Engineer: This site on a thermonuclease family protein from Pseudomonadaceae mixes positively charged arginines and lysines with aromatic and aliphatic patches. How does a 77-residue minibinder satisfy both kinds of surface?

Target: MTLAAVSTSSNPVSVRSALPKRSKTGCPMGISRLLEKALLVGVFFMPAIWVSGAQAFCPAPASLPVAQVQRVVDGDTLKLTDGRSVRMIGLNTPETGRKGRSAEPFAEAAKKRLQTLVNESGGKVRLRIGRQGKDHYGRTLANVYDRKGANLEAQLLSEGLGYLVAVAPNVRLVACQQGAERQARQARLGVWRNSPVQSSARLSKSGFAIVSGQVRRVQRNRGGMWIELQGSLVLRIAPAHLSAFDTATLQRLEGRQVEARGWVVDRSRRGGLKKGQSRWQLSLTHPAMLDLSRR

Starting binder: SFYYLPEDNEMFRRVFELANELKSLIAAGGGSAEIRRIKRQLKQAIRDFENDDDNPYLLDDDDEDFLEDILEDAERR

Predicted structure:
């Protein structure tokens, strides 16, 4: 049994760089010029295998299909010349606005950064199709890499230009993408400059959110596990996804502060709420979307 | 942008299967009688999904925008 919050609490990547340094160096100073020159020569002639983006998050597998990008739609969506619309796995960027709604902060920055990364990749990307290859809108679900093998979702996450999301079954890169986001969050980059975390007691709209709240009650029934937070938010884990969570720990959450992320839905829009029912619902399919390390 | 991928809910799948079928039919220039028939089935599937008191699944804002856009396109034929 495994909780995403527990696994994320190790946070070893606070080293601040996807390039942790395998530090190149460090020969202590004060040694002879010959020794110092030998170290410099060694550094300059280090095997080429060490100069590849060794510190890039989520390195690409060998050979992946190449596709030509027709258009960058927003920070997490590409249109390809072959007609496919690609939704990038593991990343949710702020919305660019639509139908009179204004863009969220950093939405245009994420889109422009993705455009720059695509341009630097010669207008081409490499695709690794998800275990589920299409969403219910017919978009292709893929991890996207540039021509040098850098994962574009992780790149945007590491720059604070979007949020890590983990939606089963497309969770192949969650651990390394979480590391990329954690680095940006610790450095307060982009969306992390002003905390995006909302209180469960002050939720006021649907859509993607990161929400913190104290667990008021936990119930398990045929519809899954239901974790009610202070205010009017319930987290739901459907039965098919419970095996990804440590359900014994979840059943002991009453009184604990937790942080969840995902898409909030307004239950009152469907003919009102039953007495005692939470207004807001956030469904979880993977423990990376639920942080239990808080008290 | 990225949506929640619901697991094996038959009513949810039925709604989006019909929506994608309708979208494809409109794009292919399908006959108006066939478009009207599938549009009617889609509306019924949405009602069935929304009226099922035992259904723990909900349409999010992106789902509703997608369905609304397709139904509007079908009205224009």

Analyst: It begins with acidic residues facing the charges and nonpolar side chains against the patches. Every structure and binding outcome here is computed, with nothing measured.

Engineer: In the binder's first helix, Phe16 rests against the target's His136 and Tyr137. What does Phe16Glu do?

Analyst: The mutant comes out far behind in the prediction, with no reliable binding pose. A carboxylate is probably a poor replacement for a ring covering other rings.

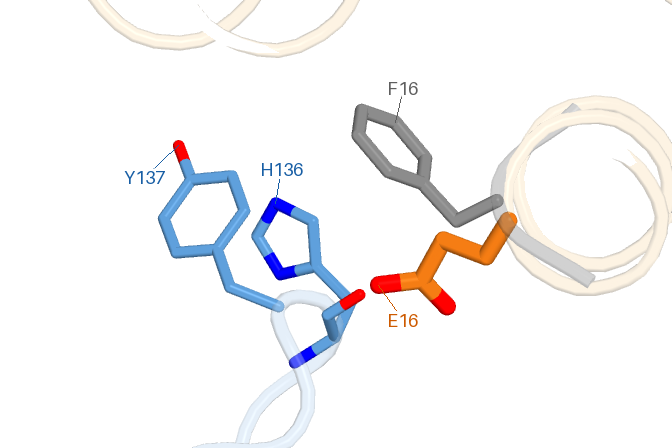
Phe16Glu overlaid on the earlier pose near His136 and Tyr137, with the old side chain gray, the new one orange and target residues blue. Only one of the repeated predictions is pictured each time, with dashes for its possible hydrogen bonds; some don't hold up in repeat predictions, and the text doesn't count them.

Engineer: And Phe16Leu, which keeps that spot nonpolar?

Analyst: It too is predicted to be strongly deleterious, and its placement is uncertain. Hydrophobicity alone seems insufficient, so the starting design remains the baseline.

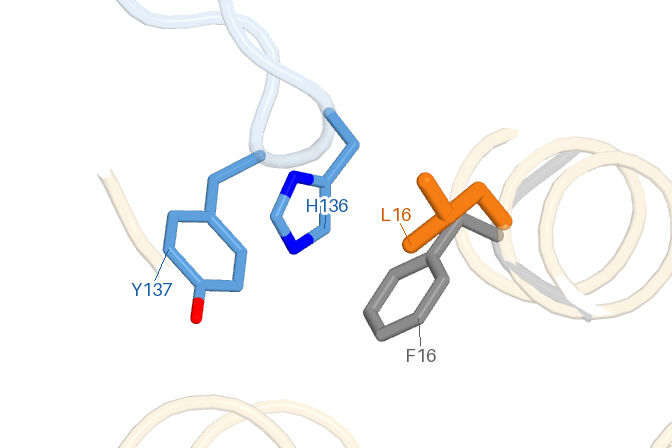
Phe16Leu overlaid on the earlier pose, beside target His136 and Tyr137.

Engineer: Phe2, in the binder's N-terminal loop, contacts target Val167 and Trp263. How does Phe2Tyr fare?

Analyst: It comes out ahead in the prediction and becomes the baseline. The ring keeps Trp263 and trades Val167 for Tyr137. Its hydroxyl may suit this partly polar setting.

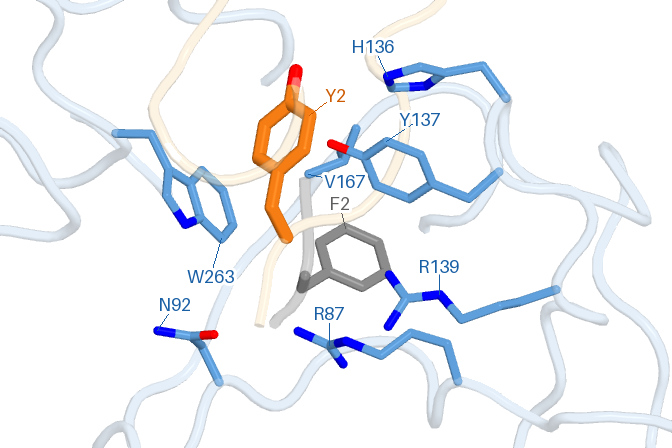
Phe2Tyr among target residues including Tyr137, Val167 and Trp263.

Engineer: What about Phe16Trp, a larger ring against His136 and Tyr137?

Analyst: That swap is predicted to be deleterious. Tryptophan keeps both partners and binder Tyr2 gains target Leu141, but binder Phe12 loses His136. Taken together, these Phe16 swaps suggest a need for a ring of phenylalanine's size.

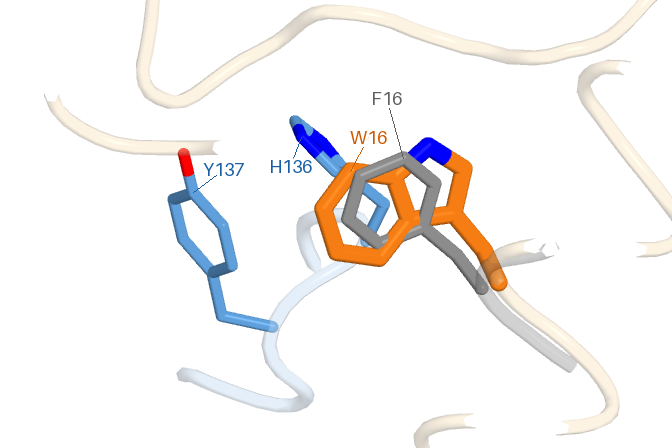
Phe16Trp with target His136 and Tyr137.

Engineer: Binder Tyr4, in the N-terminal loop, only grazes target Gln132, His136 and Val167. What happens with Tyr4Phe?

Analyst: The prediction is neutral, so the baseline stays. Phenylalanine merely brushes Val167, and the hydroxyl apparently contributes little.

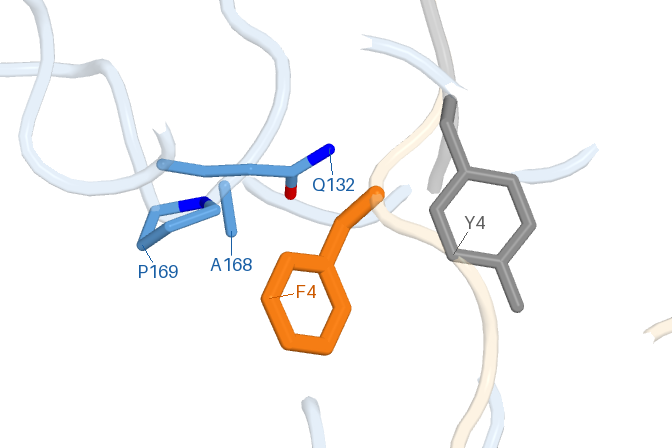
Tyr4Phe near target Gln132, Ala168 and Pro169, with the old binder overlaid on the new pose.

Engineer: Pro56, in a binder loop, sits against target Trp226 and Arg236, and its backbone hydrogen-bonds to Gln281. Glu64, in the third helix, pairs with target Arg269. What of Pro56Lys with Glu64Pro?

Analyst: This mutant falls far behind in the prediction and has no dependable pose. Lysine may be repelled by Arg236, while proline removes a charge pair and could distort the helix. Either swap might be responsible.

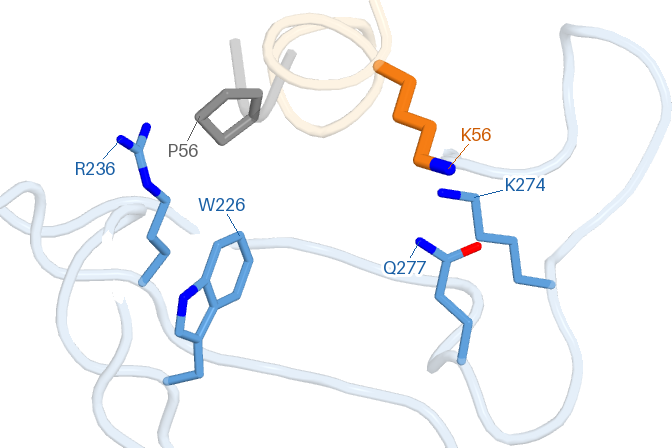
Pro56Lys overlaid on the earlier pose, near target Trp226, Arg236, Lys274 and Gln277.

Engineer: Asn20, in the binder's first helix, hydrogen-bonds to the backbone of target His136. How does Asn20Leu compare?

Analyst: It comes out level in the prediction and is not kept. Leucine lies against target Tyr137 and Gly138, and that packing may offset the missing hydrogen bond.

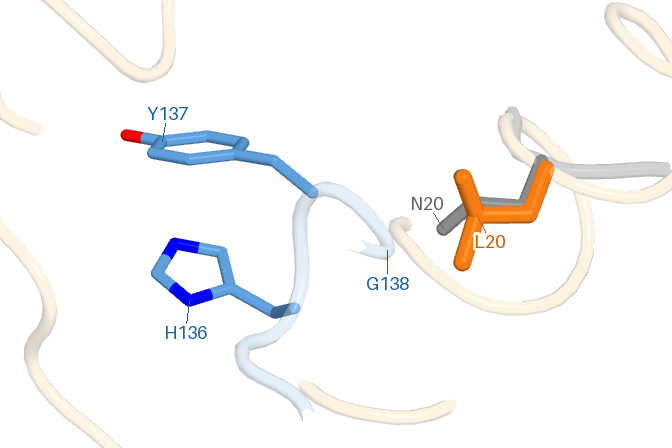
Asn20Leu beside target His136, Tyr137 and Gly138.

Engineer: And replacing that same hydrogen-bonding side chain through Asn20Glu?

Analyst: The predicted effect is deleterious. Glutamate finds no stable partner, and binder Glu50 loses a salt bridge to target Arg270. Position 20 seems to need either a hydrogen bond or packing, and glutamate supplies neither.

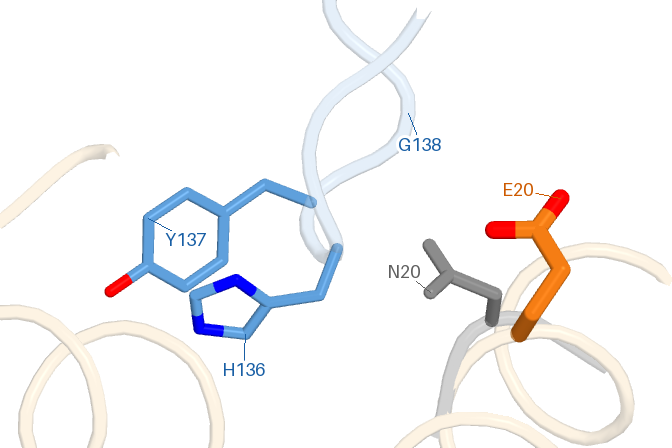
Asn20Glu beside target His136, Tyr137 and Gly138.

Engineer: Tyr4 makes only glancing contacts, and binder loop residue Asp60 just skims target Tyr137, Trp263 and Val265. What about Tyr4Gly with Asp60His?

Analyst: The pair is predicted to be beneficial and becomes the baseline. The Gly4 backbone hydrogen-bonds to target His136, and His60 settles against Trp263 and Val265. Binder Ser1 gains hydrogen bonds to target Asn92 and Arg139, and binder Tyr3 reaches Trp263. Glycine may let the loop sit closer, and histidine may cover the nonpolar patch better, but their contributions cannot be separated.

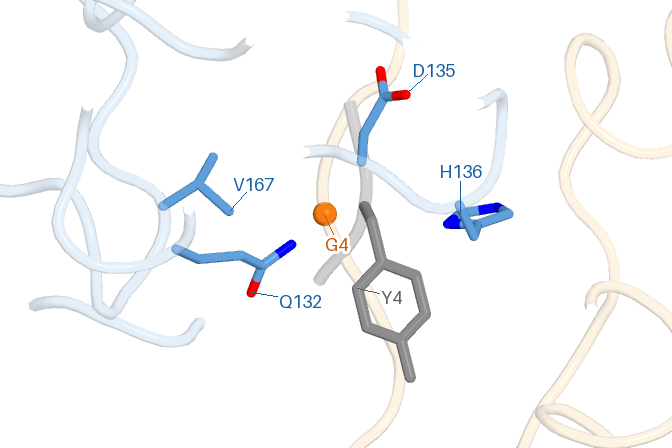
Tyr4Gly with target Gln132, Asp135, His136 and Val167.

Engineer: Binder loop residue Asp52 is only lightly in touch with target Arg270. What follows from Asp52Arg?

Analyst: It is predicted to be neutral, leaving the baseline in place. Arg52 has no lasting target contact. Binder Pro56 and Tyr57 lose packing around Arg236, while binder Glu7 forms a salt bridge to that arginine, perhaps compensating.

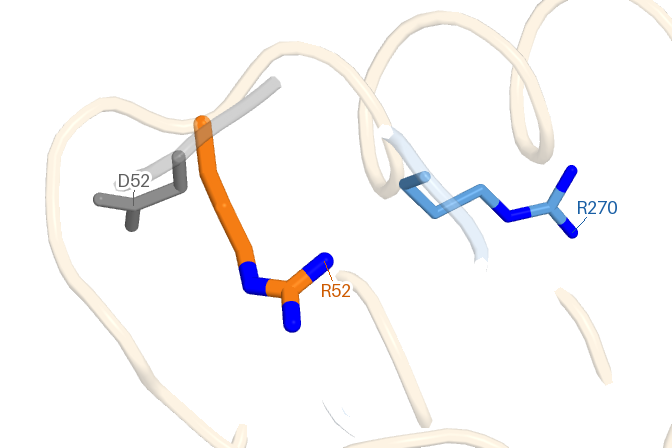
Asp52Arg near target Arg270.

Engineer: In the binder's third helix, Asp63 hydrogen-bonds to target His136 and Tyr137, and Asp65 pairs with target Arg98 and Arg101. How does Asp63Glu with Asp65Leu do?

Analyst: It comes out behind in the prediction. Glu63 keeps the His136 bond and its backbone bond to Tyr137, but loses the side-chain bond to that tyrosine. Leu65 leans on Arg98 without any salt bridge, and binder Tyr3, Pro56 and Tyr57 lose packing. Lost charge pairing is a plausible cause, though neither swap is isolated.

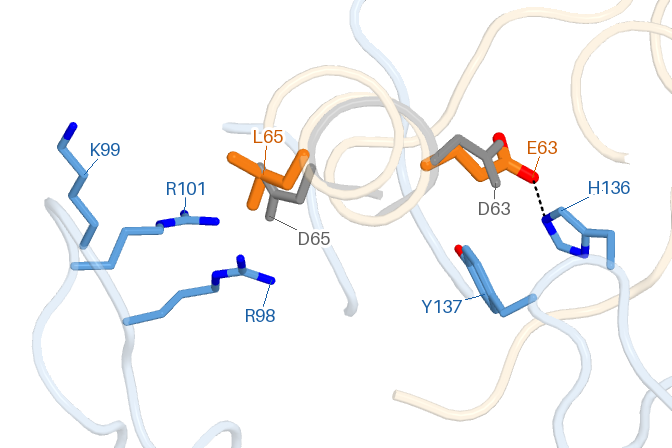
Asp63Glu and Asp65Leu with target Arg98, Lys99, Arg101, His136 and Tyr137.

Engineer: Glu50, in the binder's second helix, makes a backbone hydrogen bond to target Arg270, which loop residue Asn55 grazes. What about Glu50Gln with Asn55Lys?

Analyst: Predicted binding is essentially unchanged, and neither swap is kept. Gln50 rests on Arg270, while Lys55 has no regular partner. Again Glu7 pairs with Arg236 as Pro56 and Tyr57 lose packing, so this region may accept alternative arrangements.

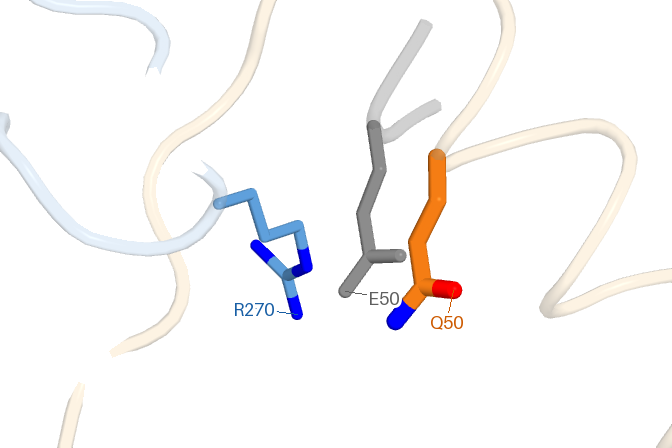
Glu50Gln near target Arg270.

Engineer: In the baseline, the binder's N-terminal loop places Glu7 against target His241. What does Glu7Thr change?

Analyst: The swap is neutral in the prediction and is set aside. Threonine holds no consistent contact. The loop gains contacts with target Asp76, Gln132 and Val167 but loses some with His136 and Trp263, including the Gly4 hydrogen bond. These shifts may cancel.

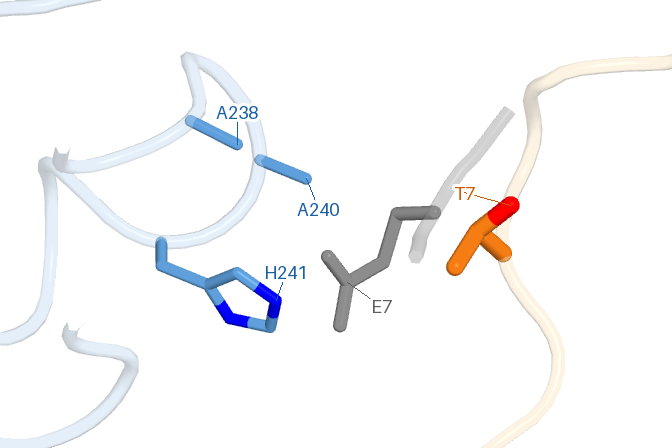
Glu7Thr near target Ala238, Ala240 and His241.

Engineer: Binder loop residue Leu58 nestles against target Val265, Arg267, Arg270 and Gln281. How does Leu58Tyr fare?

Analyst: The prediction puts it ahead, making it the baseline. Tyrosine keeps the same partners, and binder Asp62 moves near the like-charged target Glu95, so the contacts alone don't explain the gain. An aromatic face may suit the arginines better than leucine does.

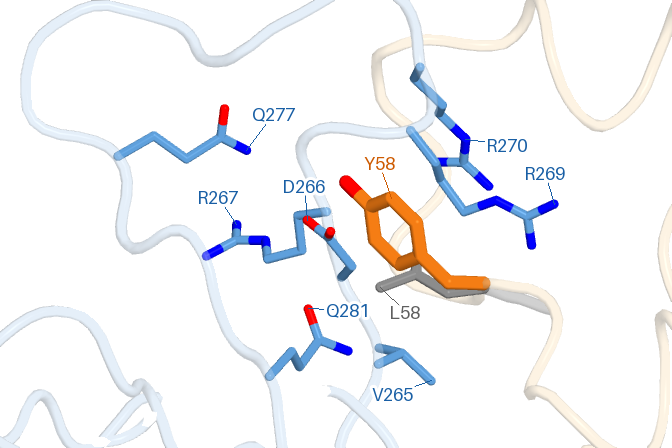
Leu58Tyr among target residues including Val265, Arg267, Arg270 and Gln281.

Engineer: Which design is best overall?

Analyst: The one carrying Phe2Tyr, Tyr4Gly, Leu58Tyr and Asp60His. It comes out far ahead of the start in the prediction, with a confidently modelled interface.

Final binder: SYYGLPEDNEMFRRVFELANELKSLIAAGGGSAEIRRIKRQLKQAIRDFENDDDNPYYLHDDDEDFLEDILEDAERR

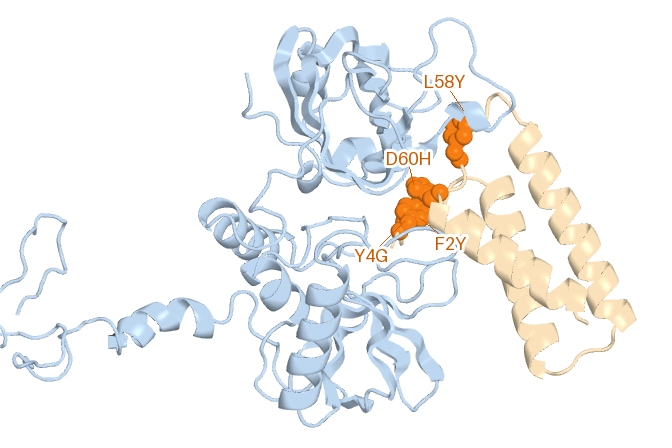
The final complex, with the target pale blue, the binder pale orange and side chains that differ from the start as orange spheres.

Engineer: So what does this target want from a binder?

Analyst: The predictions favor well-fitted rings: Phe16 against target His136 and Tyr137, Tyr2 and Tyr3 by Trp263, and Tyr58 among Val265 and the nearby arginines. They favor Gly4 and His60 as a pair, and either a hydrogen-bond donor or a nonpolar side chain at binder position 20.

The preferred design also keeps Pro56 against Trp226, Asp63 bonded to His136 and Tyr137, and third-helix acids facing Arg98, Lys99, Arg101 and Arg269, although evidence for these comes only from paired swaps and modelled contacts. Binder positions 7, 50, 52 and 55 look more tolerant.

The predictions argue against glutamate, leucine or tryptophan at 16, glutamate at 20, and the combinations Pro56Lys with Glu64Pro and Asp63Glu with Asp65Leu. Even on this positively charged site, an acid seems useful only where it has a partner.